# Minibinder mutants against a Clostridium phage tail assembly chaperone

The target is a phage tail assembly chaperone from Clostridium, possibly a single domain of it.

Target sequence: MTNALDLLLGNEELLQKPSKEFIVRRLSRGDVEFKLTLEAVTMNQFKHIQQMCTDKRGTVDAIGVQVMLLTYGVREFNNKLAENKDKLQDTFTKLGVANSEGLVQKVLLPGEISTIASEITDLSGFGG

Starting binder sequence: GVPEIRAQLREFDRLAKQVEQIDDAEERNRQWIILTKEKLRFIKRAIADLEANGDPDDPEDAAMLSLLKQARVATKLVIMAYKIQYEDAKAAS

Co-folded model of the target and the binder:
């Protein structure tokens, strides 16, 4: 391969988003791990998060940004994935939450949300 | 130490209230970016200081370190969000 595009086209697996498993220790029971699949978010997804978490004076809701990052970056909580639609809707009903944002906040502690958000940020290439 | 870190975090909260009072949207957004970057630099230094000089068995040091690590994540994301806001406003003008 002679340039970056040739490398990409010869290795299309490079187009797969980075992912990793994350175990929530507090929610794991013995040998049964509470396992989440973390995935990178796209810039378009982050721009949508920014828009949804910004008030009319332009102030950004820091907590909201983290929560919404998880709704895109944690596969099991992402209601945009067709395979999740029925399971998540049943889960929302049973837990008395309206959406994935509510689910994240009901299930996870603030420190867990922050840790998972950091992992998603690193996968997305936002790390500094 | 922890009291000094807490005092500085309160100062950032006070400064944030001043930024919120700015009427001009472009200047307000610019000042949010500046303030949030300054806050991130402070948070990083405070984490390094506690990791080097703090007592991990002291509950107050551990709690502050945990809070700062959470704040670091949130602050990085907020900086990026404000930068997107700024760039979108520039493209529209």
């Amino acid at each position: 391969m002679t340039n970056a595009l040739d490398l990409l086209l010869g290795n299309e697996e490079l187009l797969q988003k980075p992912s990793k498993e994350f175990i929530v220790r507090r929610l794991s029971r013995g040998d049964v791990e509470f396992k989440l699949t973390l995935e990178a978010v796209t810039m378009n997804q982050f721009k949508h998060i920014q828009q949804m978490c910004t008030d009319k004076r332009g102030t950004v809701d820091a907590i909201g940004v983290q929560v919404m990052l998880l709704t895109y970056g944690v596969r099991e909580f992402n209601n945009k994935l067709a395979e999740n639609k029925d399971k998540l809707q049943d889960t929302f009903t049973k837990l008395g939450v309206a959406n994935s944002e509510g689910l994240v906040q009901k299930v996870l502690l603030p420190g867990e949300i922050s840790t998972i958000a950091s992992e998603i940020t690193d996968l997305s290439g936002f790390g500094g | 130490g922890v009291p000094e870190i807490r005092a500085q975090l309160r100062e950032f909260d006070r400064l944030a209230k001043q930024v919120e009072q700015i009427d001009d949207a472009e200047e307000r957004n610019r000042q949010w970016i500046i303030l949030t970057k300054e806050k991130l630099r402070f948070i990083k230094r405070a984490i390094a200081d506690l990791e080097a000089n703090g007592d991990p068995d002291d509950p107050e040091d551990a709690a502050m370190l945990s809070l700062l690590k959470q704040a670091r994540v949130a602050t990085k994301l907020v900086i990026m969000a404000y930068k997107i806001q700024y760039e979108d406003a520039k493209a529209a003008s």

All structures and binding changes here are computational predictions, and none has been measured.

## The loop around target Arg57

The first mutant is Glu20Asp, in binder helix 1, where the backbone of Glu20 hydrogen-bonds to the target's Arg57. The predicted outcome is a large loss of binding, and the parent sequence stays as it is. The mutant cannot be placed reliably on the target, so contacts offer no explanation. Aspartate is shorter than glutamate and less favorable in helices, which may disturb the local backbone.

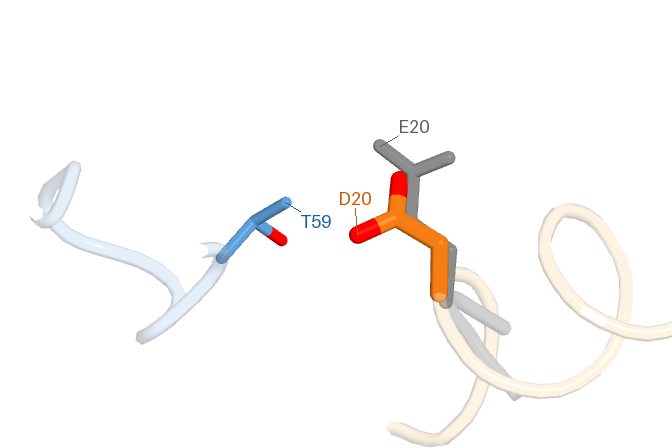
Glu20Asp laid onto the parent's pose near target Thr59, with the old side chain gray, the new one orange and the target blue. Throughout, dashed lines are the polar contacts of just the one model drawn; a bond that most other predictions lack is treated as absent in the text.

Glu20Arg/Met80Ile changes the same position along with Met80 in helix 3, which rests against the target's Phe46 and Phe126. Modelled binding is enhanced, and this mutant becomes the parent sequence. Arg20 keeps the backbone bond, lies along target Arg57, forms a salt bridge with target Asp55 and hydrogen-bonds to target Thr59. Ile80 retains both phenylalanine contacts. The binder's Asp23 and Trp32 also engage the loop, while helix 3 gives up some contact with target Val60 and Ala117. A long, positive side chain reaching Asp55 is a plausible source of the gain, although neither mutation is tested alone.

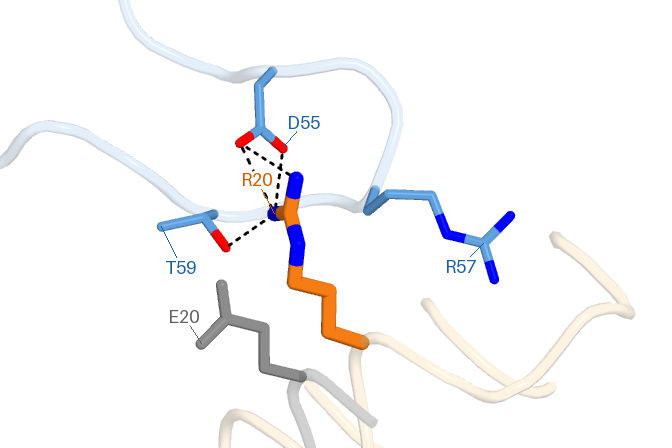
Glu20Arg with target Asp55, Arg57 and Thr59.

## The surface at target Phe46 and Lys47

Ile84Met alters a helix 3 residue that packs against the target's Met43, Phe46 and Lys47. This binder is predicted to roughly match the parent sequence and is not kept. Met84 still touches Met43 and Phe46 and trades Lys47 for Phe126, suggesting that the surface accepts either a branched or a flexible hydrophobic side chain.

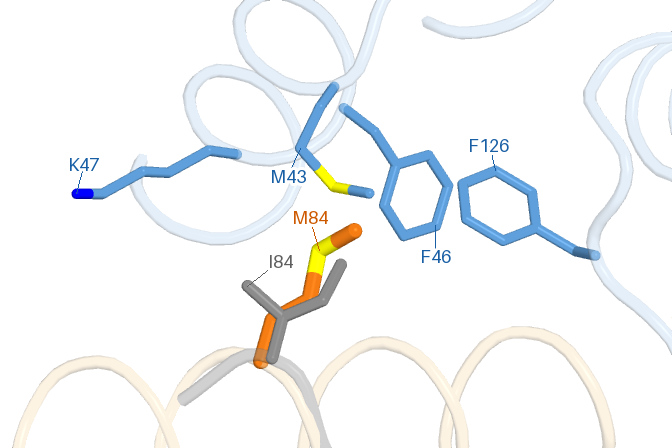
Ile84Met with target Met43, Phe46, Lys47 and Phe126.

Ala74Asn/Ile84Lys changes Ile84 again, together with Ala74, which only grazes the target's Ala62 and Gln66. Under this pair, predicted binding is much worse, and both mutations are dropped. Asn74 packs against Ala62 and hydrogen-bonds to Gln66, but Lys84 makes no lasting contact, and the binder's Gln85 loses its bond to target Gln50. A positive charge probably suits neither the hydrophobic patch nor the neighboring target Lys47, though Asn74 may share the responsibility.

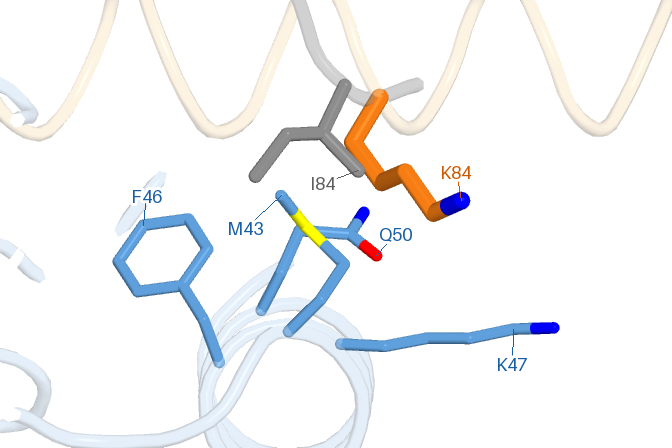
Ile84Lys with target Met43, Phe46, Lys47 and Gln50.

## The stretch from target Gln50 to Val60

In binder helix 2, Trp32Tyr replaces a residue that hydrogen-bonds to the backbone of target Arg57 and leans on target Gly58 and Thr59. Binding rises, per the model, and Tyr32 joins the parent sequence. The tyrosine gives up those contacts for a hydrogen bond to Thr59. The binder's Ala81 and Tyr82 gain packing on target Val60 and Thr59 respectively, while its Ile22, Arg28 and Val78 lose some contact with the loop. The smaller ring may let the loop settle differently against helix 3, but this mixed exchange does not clearly account for the gain.

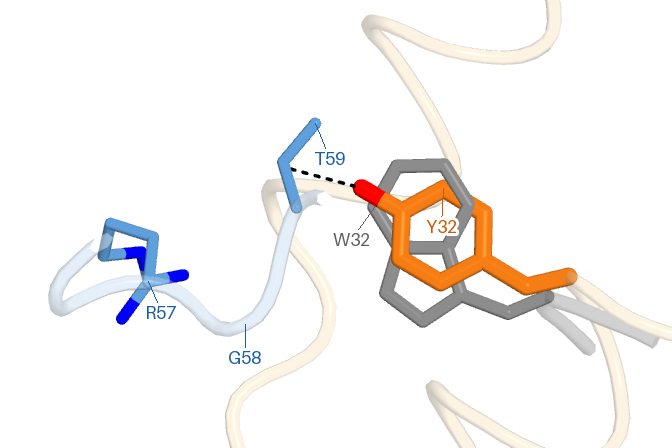
Trp32Tyr with target Arg57, Gly58 and Thr59.

Ala81Pro/Gln85Thr changes positions one turn apart in helix 3. Ala81 nestles against the target's Gln50 and Val60, and Gln85 hydrogen-bonds to its Gln50 and Thr54. The computed outcome is a large loss of binding, so the parent sequence is retained. No dependable complex emerges. Proline lacks the backbone hydrogen a helix needs and probably distorts this one, while the shorter threonine may fall short of glutamine's partners.

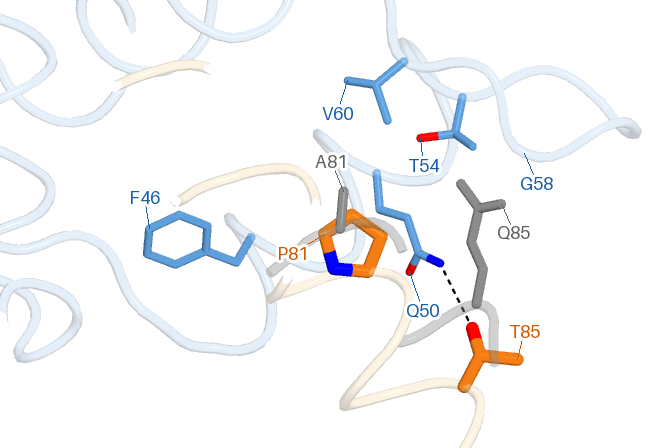
Ala81Pro/Gln85Thr with target Phe46, Gln50, Thr54, Gly58 and Val60.

Here Gln85Leu is examined alone, replacing the amide that bonds to target Gln50 and Thr54. Predicted binding is diminished, and the mutant is set aside. Leu85 touches Gln50 but cannot hydrogen-bond through its side chain. The binder's Ala81 and Tyr82 lose contact with target Gln50 and Thr59 respectively, although its Leu77 picks up target Gln66. In this background, the new packing apparently does not make up for what is lost.

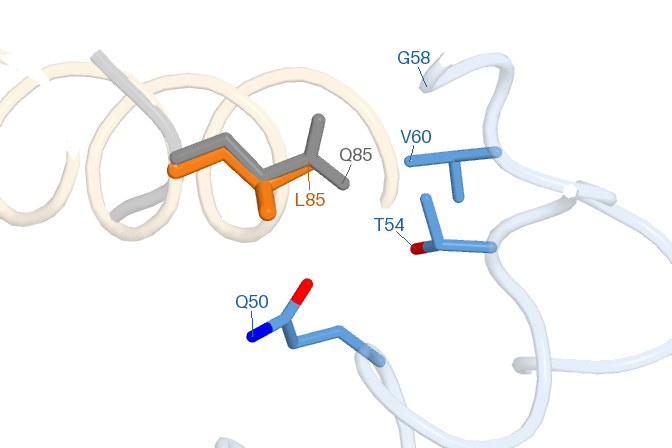
Gln85Leu with target Gln50, Thr54, Gly58 and Val60.

## The middle of binder helices 3 and 2

Gln70Asn/Val73Thr/Leu77Arg/Ile80Leu runs along one face of helix 3. Gln70 lies against the target's Gly111 and Ser114, Val73 against its Ser118, and Ile80 against its Phe46 and Phe126. Leu77 sits among target Phe46, Val65, Leu69 and Thr121. This binder falls far short of the parent sequence in the prediction and is discarded. The model finds no trustworthy arrangement for it. Arg77 is the leading suspect, since burying a charge in a largely hydrophobic pocket is costly, but the mutations cannot be separated.

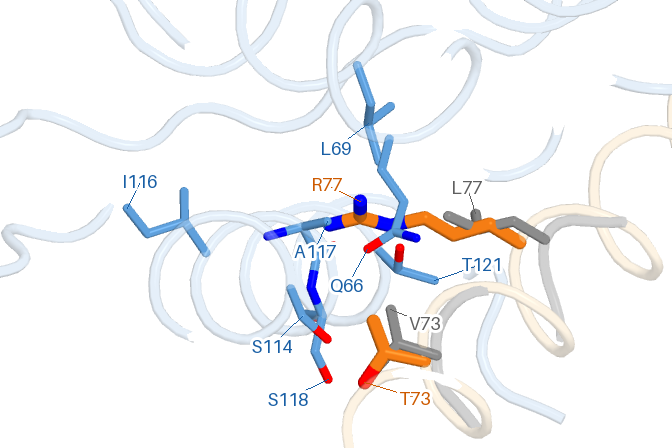
Leu77Arg and Val73Thr laid onto the parent's pose, near target Gln66, Leu69, Ser114, Ser118 and Thr121.

Ile80Val shortens the side chain that touches target Phe46 and Phe126. With it, expected binding is essentially unaffected, and Ile80 stays. Val80 keeps Phe46 but no longer reaches Phe126, which suggests that the latter contact adds little from this position.

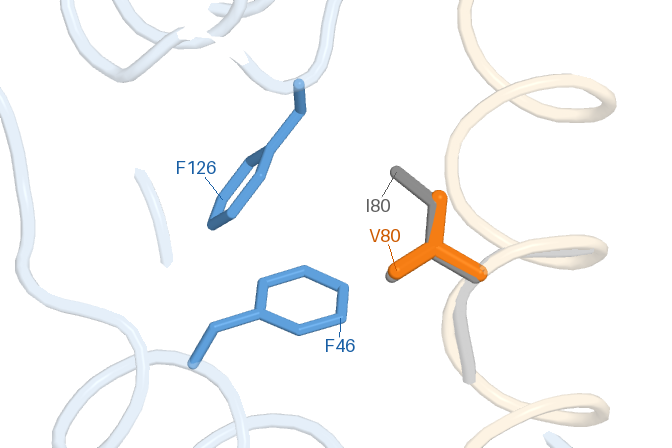
Ile80Val with target Phe46 and Phe126.

Ala46Ser adds a hydroxyl to a binder residue in helix 2 that makes no persistent contact with the target. Modelled binding holds steady, and the parent sequence is unchanged. Ser46 also stays clear of the target, so a small substitution here probably leaves the interface undisturbed.

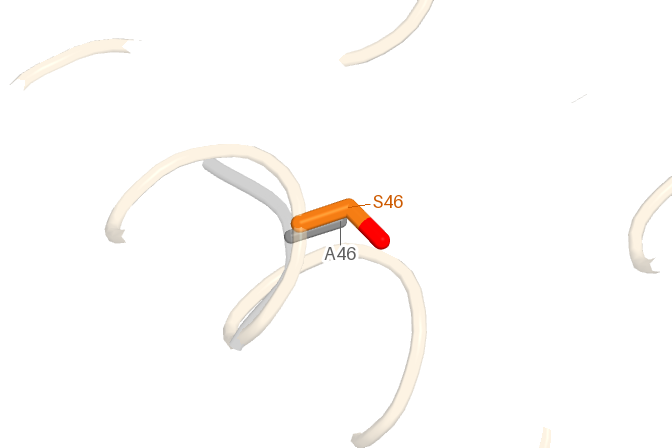
Ala46Ser, with no target residue near enough to be drawn.

## The far end of binder helix 3

Ile84Met/Gln85Leu combines mutations previously tried separately. In the current parent, Ile84 touches target Phe46, Lys47 and Gln50, and Gln85 bonds to target Gln50 and Thr54. The predicted outcome is no real change in binding, and the mutant is not adopted. Met84 covers target Met43, Phe46 and Lys47, while Leu85 packs against both Gln50 and Thr54. Since leucine alone lowers predicted binding, the neighboring methionine seems to offset its cost, perhaps by letting it pack more fully.

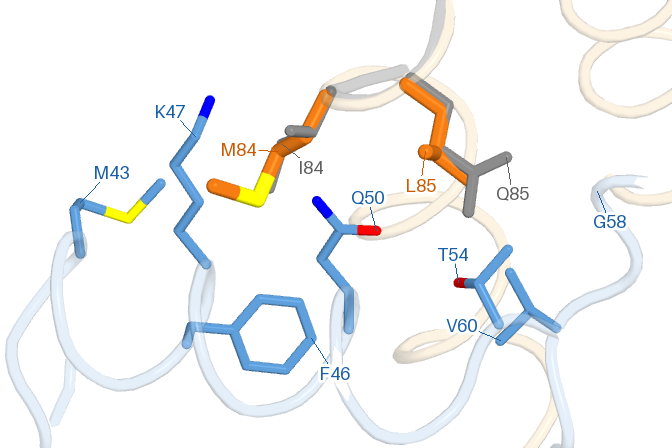
Ile84Met/Gln85Leu with target Met43, Phe46, Lys47, Gln50 and Thr54.

Thr36His/Ile43Val/Ile84Met/Gln85Leu makes the same replacements at that surface and adds changes in helix 2, where the binder's Thr36 and Ile43 have no stable target contact. Computed binding is enhanced, and all four mutations enter the parent sequence. Met84 again covers target Met43, Phe46 and Lys47, and Leu85 meets target Gln50. The binder's Val78 regains target Val60, while its Tyr82 loses target Thr59. Comparison with the preceding mutant points to His36, Val43 or both, yet neither touches the target. They may adjust how the binder's helices pack together, but the contacts do not establish this.

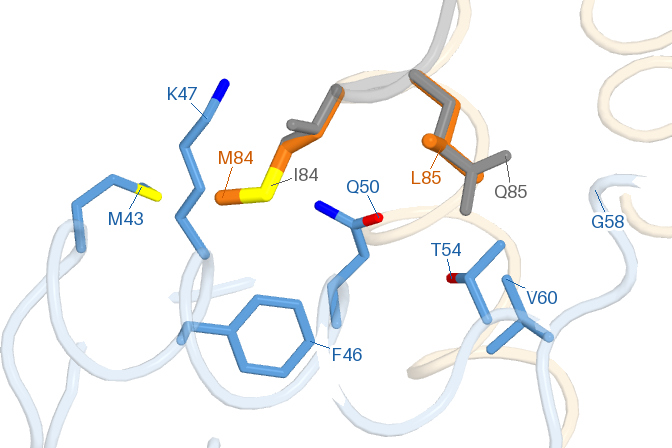
Ile84Met and Gln85Leu in the four-mutation binder, with target Met43, Phe46, Lys47, Gln50 and Thr54.

Leu85Ile moves the branch point of the side chain resting on target Gln50. The resulting binder is expected to be about level with the parent sequence, which keeps Leu85. Ile85 touches target Thr54 as well as Gln50. At the loop, the binder's Ile22, Arg28 and Tyr32 gain contacts, while its Asp23 loses the salt bridge to target Arg57. Either hydrophobic shape appears acceptable in this background.

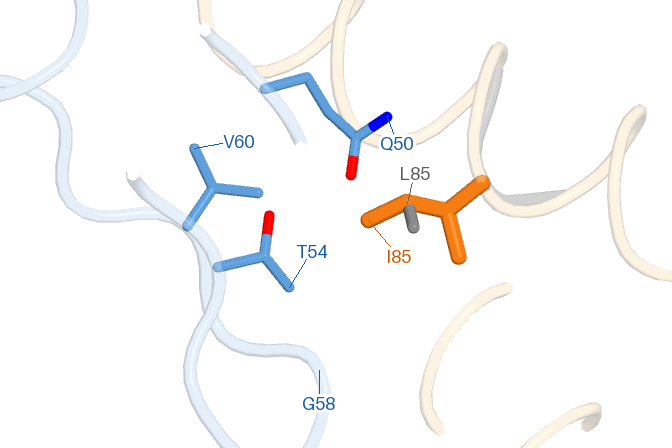
Leu85Ile with target Gln50, Thr54, Gly58 and Val60.

## The Arg57 loop and the surface around target Val65

Arg20Gly/Leu77Trp alters both regions. Arg20 engages the target's Asp55, Arg57 and Thr59, and Leu77 fits among its Phe46, Val65, Leu69 and Thr121. Under these mutations, predicted binding is far worse, and neither is carried forward. Trp77 keeps leucine's partners, reaches target Ser124 and Phe126, and hydrogen-bonds to Thr121. Gly20, however, loses hold of the target, and the binder's Asp23 and Arg28 lose their bonds to Arg57. The collapse of this polar network is the likelier cause, though the bulky tryptophan could also strain the fit.

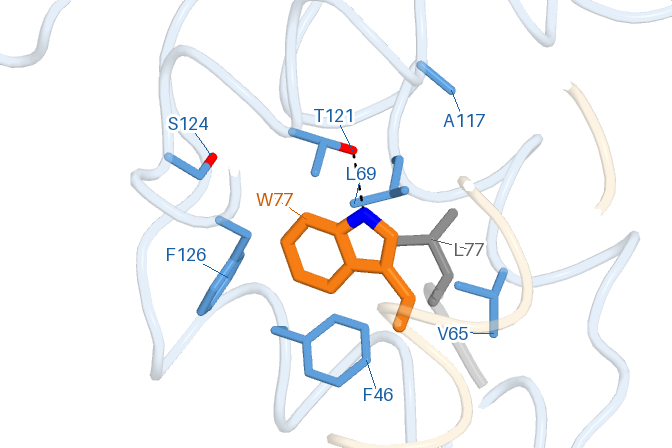
Leu77Trp with target Phe46, Val65, Leu69, Thr121, Ser124 and Phe126.

Arg20Lys/Arg28Lys preserves the charge at both positions. Arg20 has the loop contacts just described, and Arg28, in helix 2, hydrogen-bonds to the backbone of target Arg57, close to that residue's own positive charge. Binding drops, according to the model, and the arginines stay. Lys28 keeps its bond, but Lys20 merely packs against Arg57, without the links to target Asp55 and Thr59. The binder's Asp23 also loses its salt bridge. Charge alone seems insufficient, probably because arginine's longer reach and broad guanidinium group let it serve several partners at once.

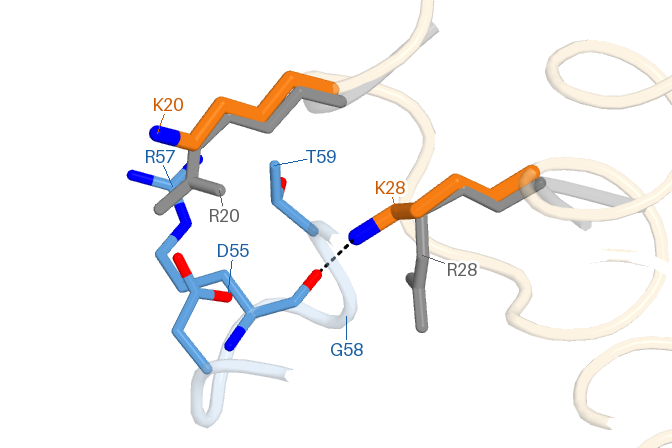
Arg20Lys/Arg28Lys with target Asp55, Arg57, Gly58 and Thr59.

Val73Pro/Leu77Ile changes the valine that touches target Ser118 and the leucine in the pocket beside target Phe46. The predicted outcome is a loss of binding, and the parent sequence stands. Pro73 only brushes target Gln66, Ser114 and Ser118. Ile77 keeps target Val65 and Thr121 and adds Gln66, but loses Phe46 and Leu69. The binder's Gln70 also slips off Ser114. Proline may bend the helix, and isoleucine's branch near the backbone may keep it from reaching as deep as leucine.

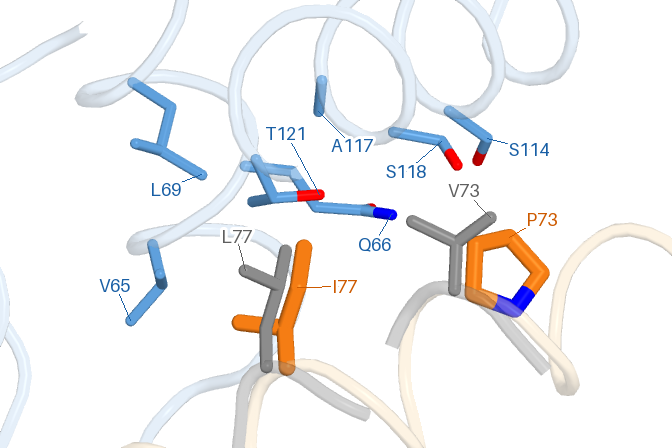
Val73Pro/Leu77Ile with target Val65, Gln66, Leu69, Ser114, Ser118 and Thr121.

Gln21Val/Ala74Val changes residues with only glancing contacts: Gln21 in helix 1 with target Arg57, and Ala74 with target Ala62 and Gln66. Modelled binding is diminished, and the pair is not kept. The backbone of Val21 bonds to Arg57 and Val74 packs against Ala62. The binder's Val73 gains target Ala117, while its Val78 loses target Val60. These contacts do not readily explain the decline. Valine is a weaker helix former than either original residue, and extra bulk at position 74 may nudge helix 3 out of place.

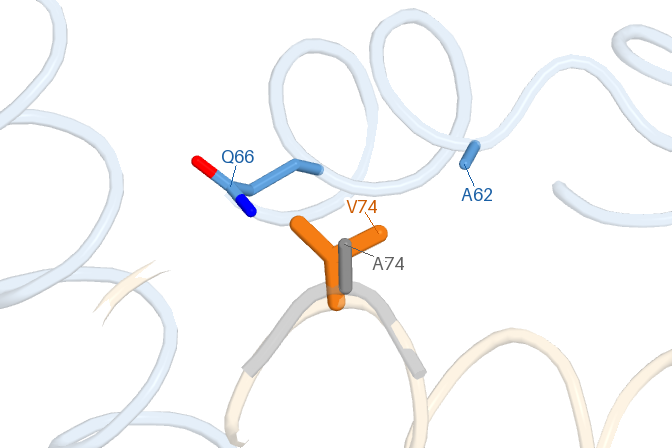
Ala74Val with target Ala62 and Gln66.

## What this target wants from a binder

The best design overall carries Glu20Arg/Trp32Tyr/Thr36His/Ile43Val/Met80Ile/Ile84Met/Gln85Leu. It is predicted to bind far better than the starting binder, with a confidently modelled interface.

Final binder sequence: GVPEIRAQLREFDRLAKQVRQIDDAEERNRQYIILHKEKLRFVKRAIADLEANGDPDDPEDAAMLSLLKQARVATKLVIIAYKMLYEDAKAAS

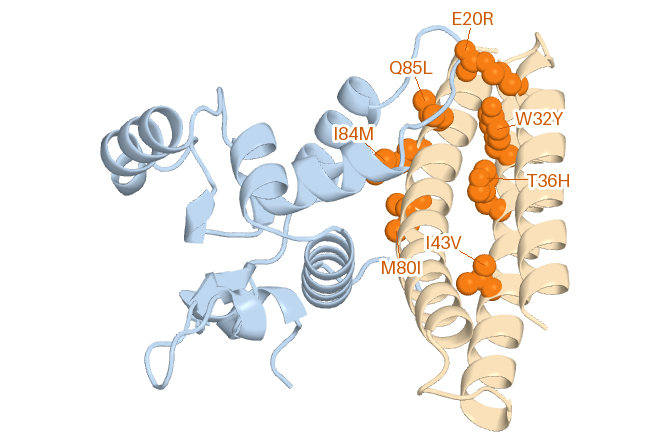
The whole final complex, with the target pale blue, the binder pale orange and side chains that differ from the start as orange spheres.

At the target loop from Asp55 to Thr59, the predictions favor a polar network centered on arginine at binder position 20. The binder's Asp23 and Arg28 hold target Arg57, and tyrosine is preferred to tryptophan at position 32, where it bonds to target Thr59. Mutants with aspartate, glycine or lysine at 20 all fare worse than their parents, although only aspartate is tested alone.

Along helix 3, the predictions favor a mostly hydrophobic face. Leu77 fills the pocket formed by target Phe46, Val65, Leu69 and Thr121, and no mutant replacing it holds up, though each carries other changes. Position 80 accepts isoleucine or valine against target Phe46, and position 84 accepts isoleucine or methionine. The binder's Val78, Ala81 and Tyr82 gather around target Val60, with Gln70 and Val73 at one end of the face and Asp88 forming a salt bridge to target Lys47 at the other. Position 85 depends on its background: glutamine is preferred to leucine beside Ile84, whereas leucine or isoleucine serves alongside Met84, His36 and Val43.

The modelled losses, all from combined mutations in this helix, argue against proline within it, positive charges at 77 or 84, and enlarging Ala74.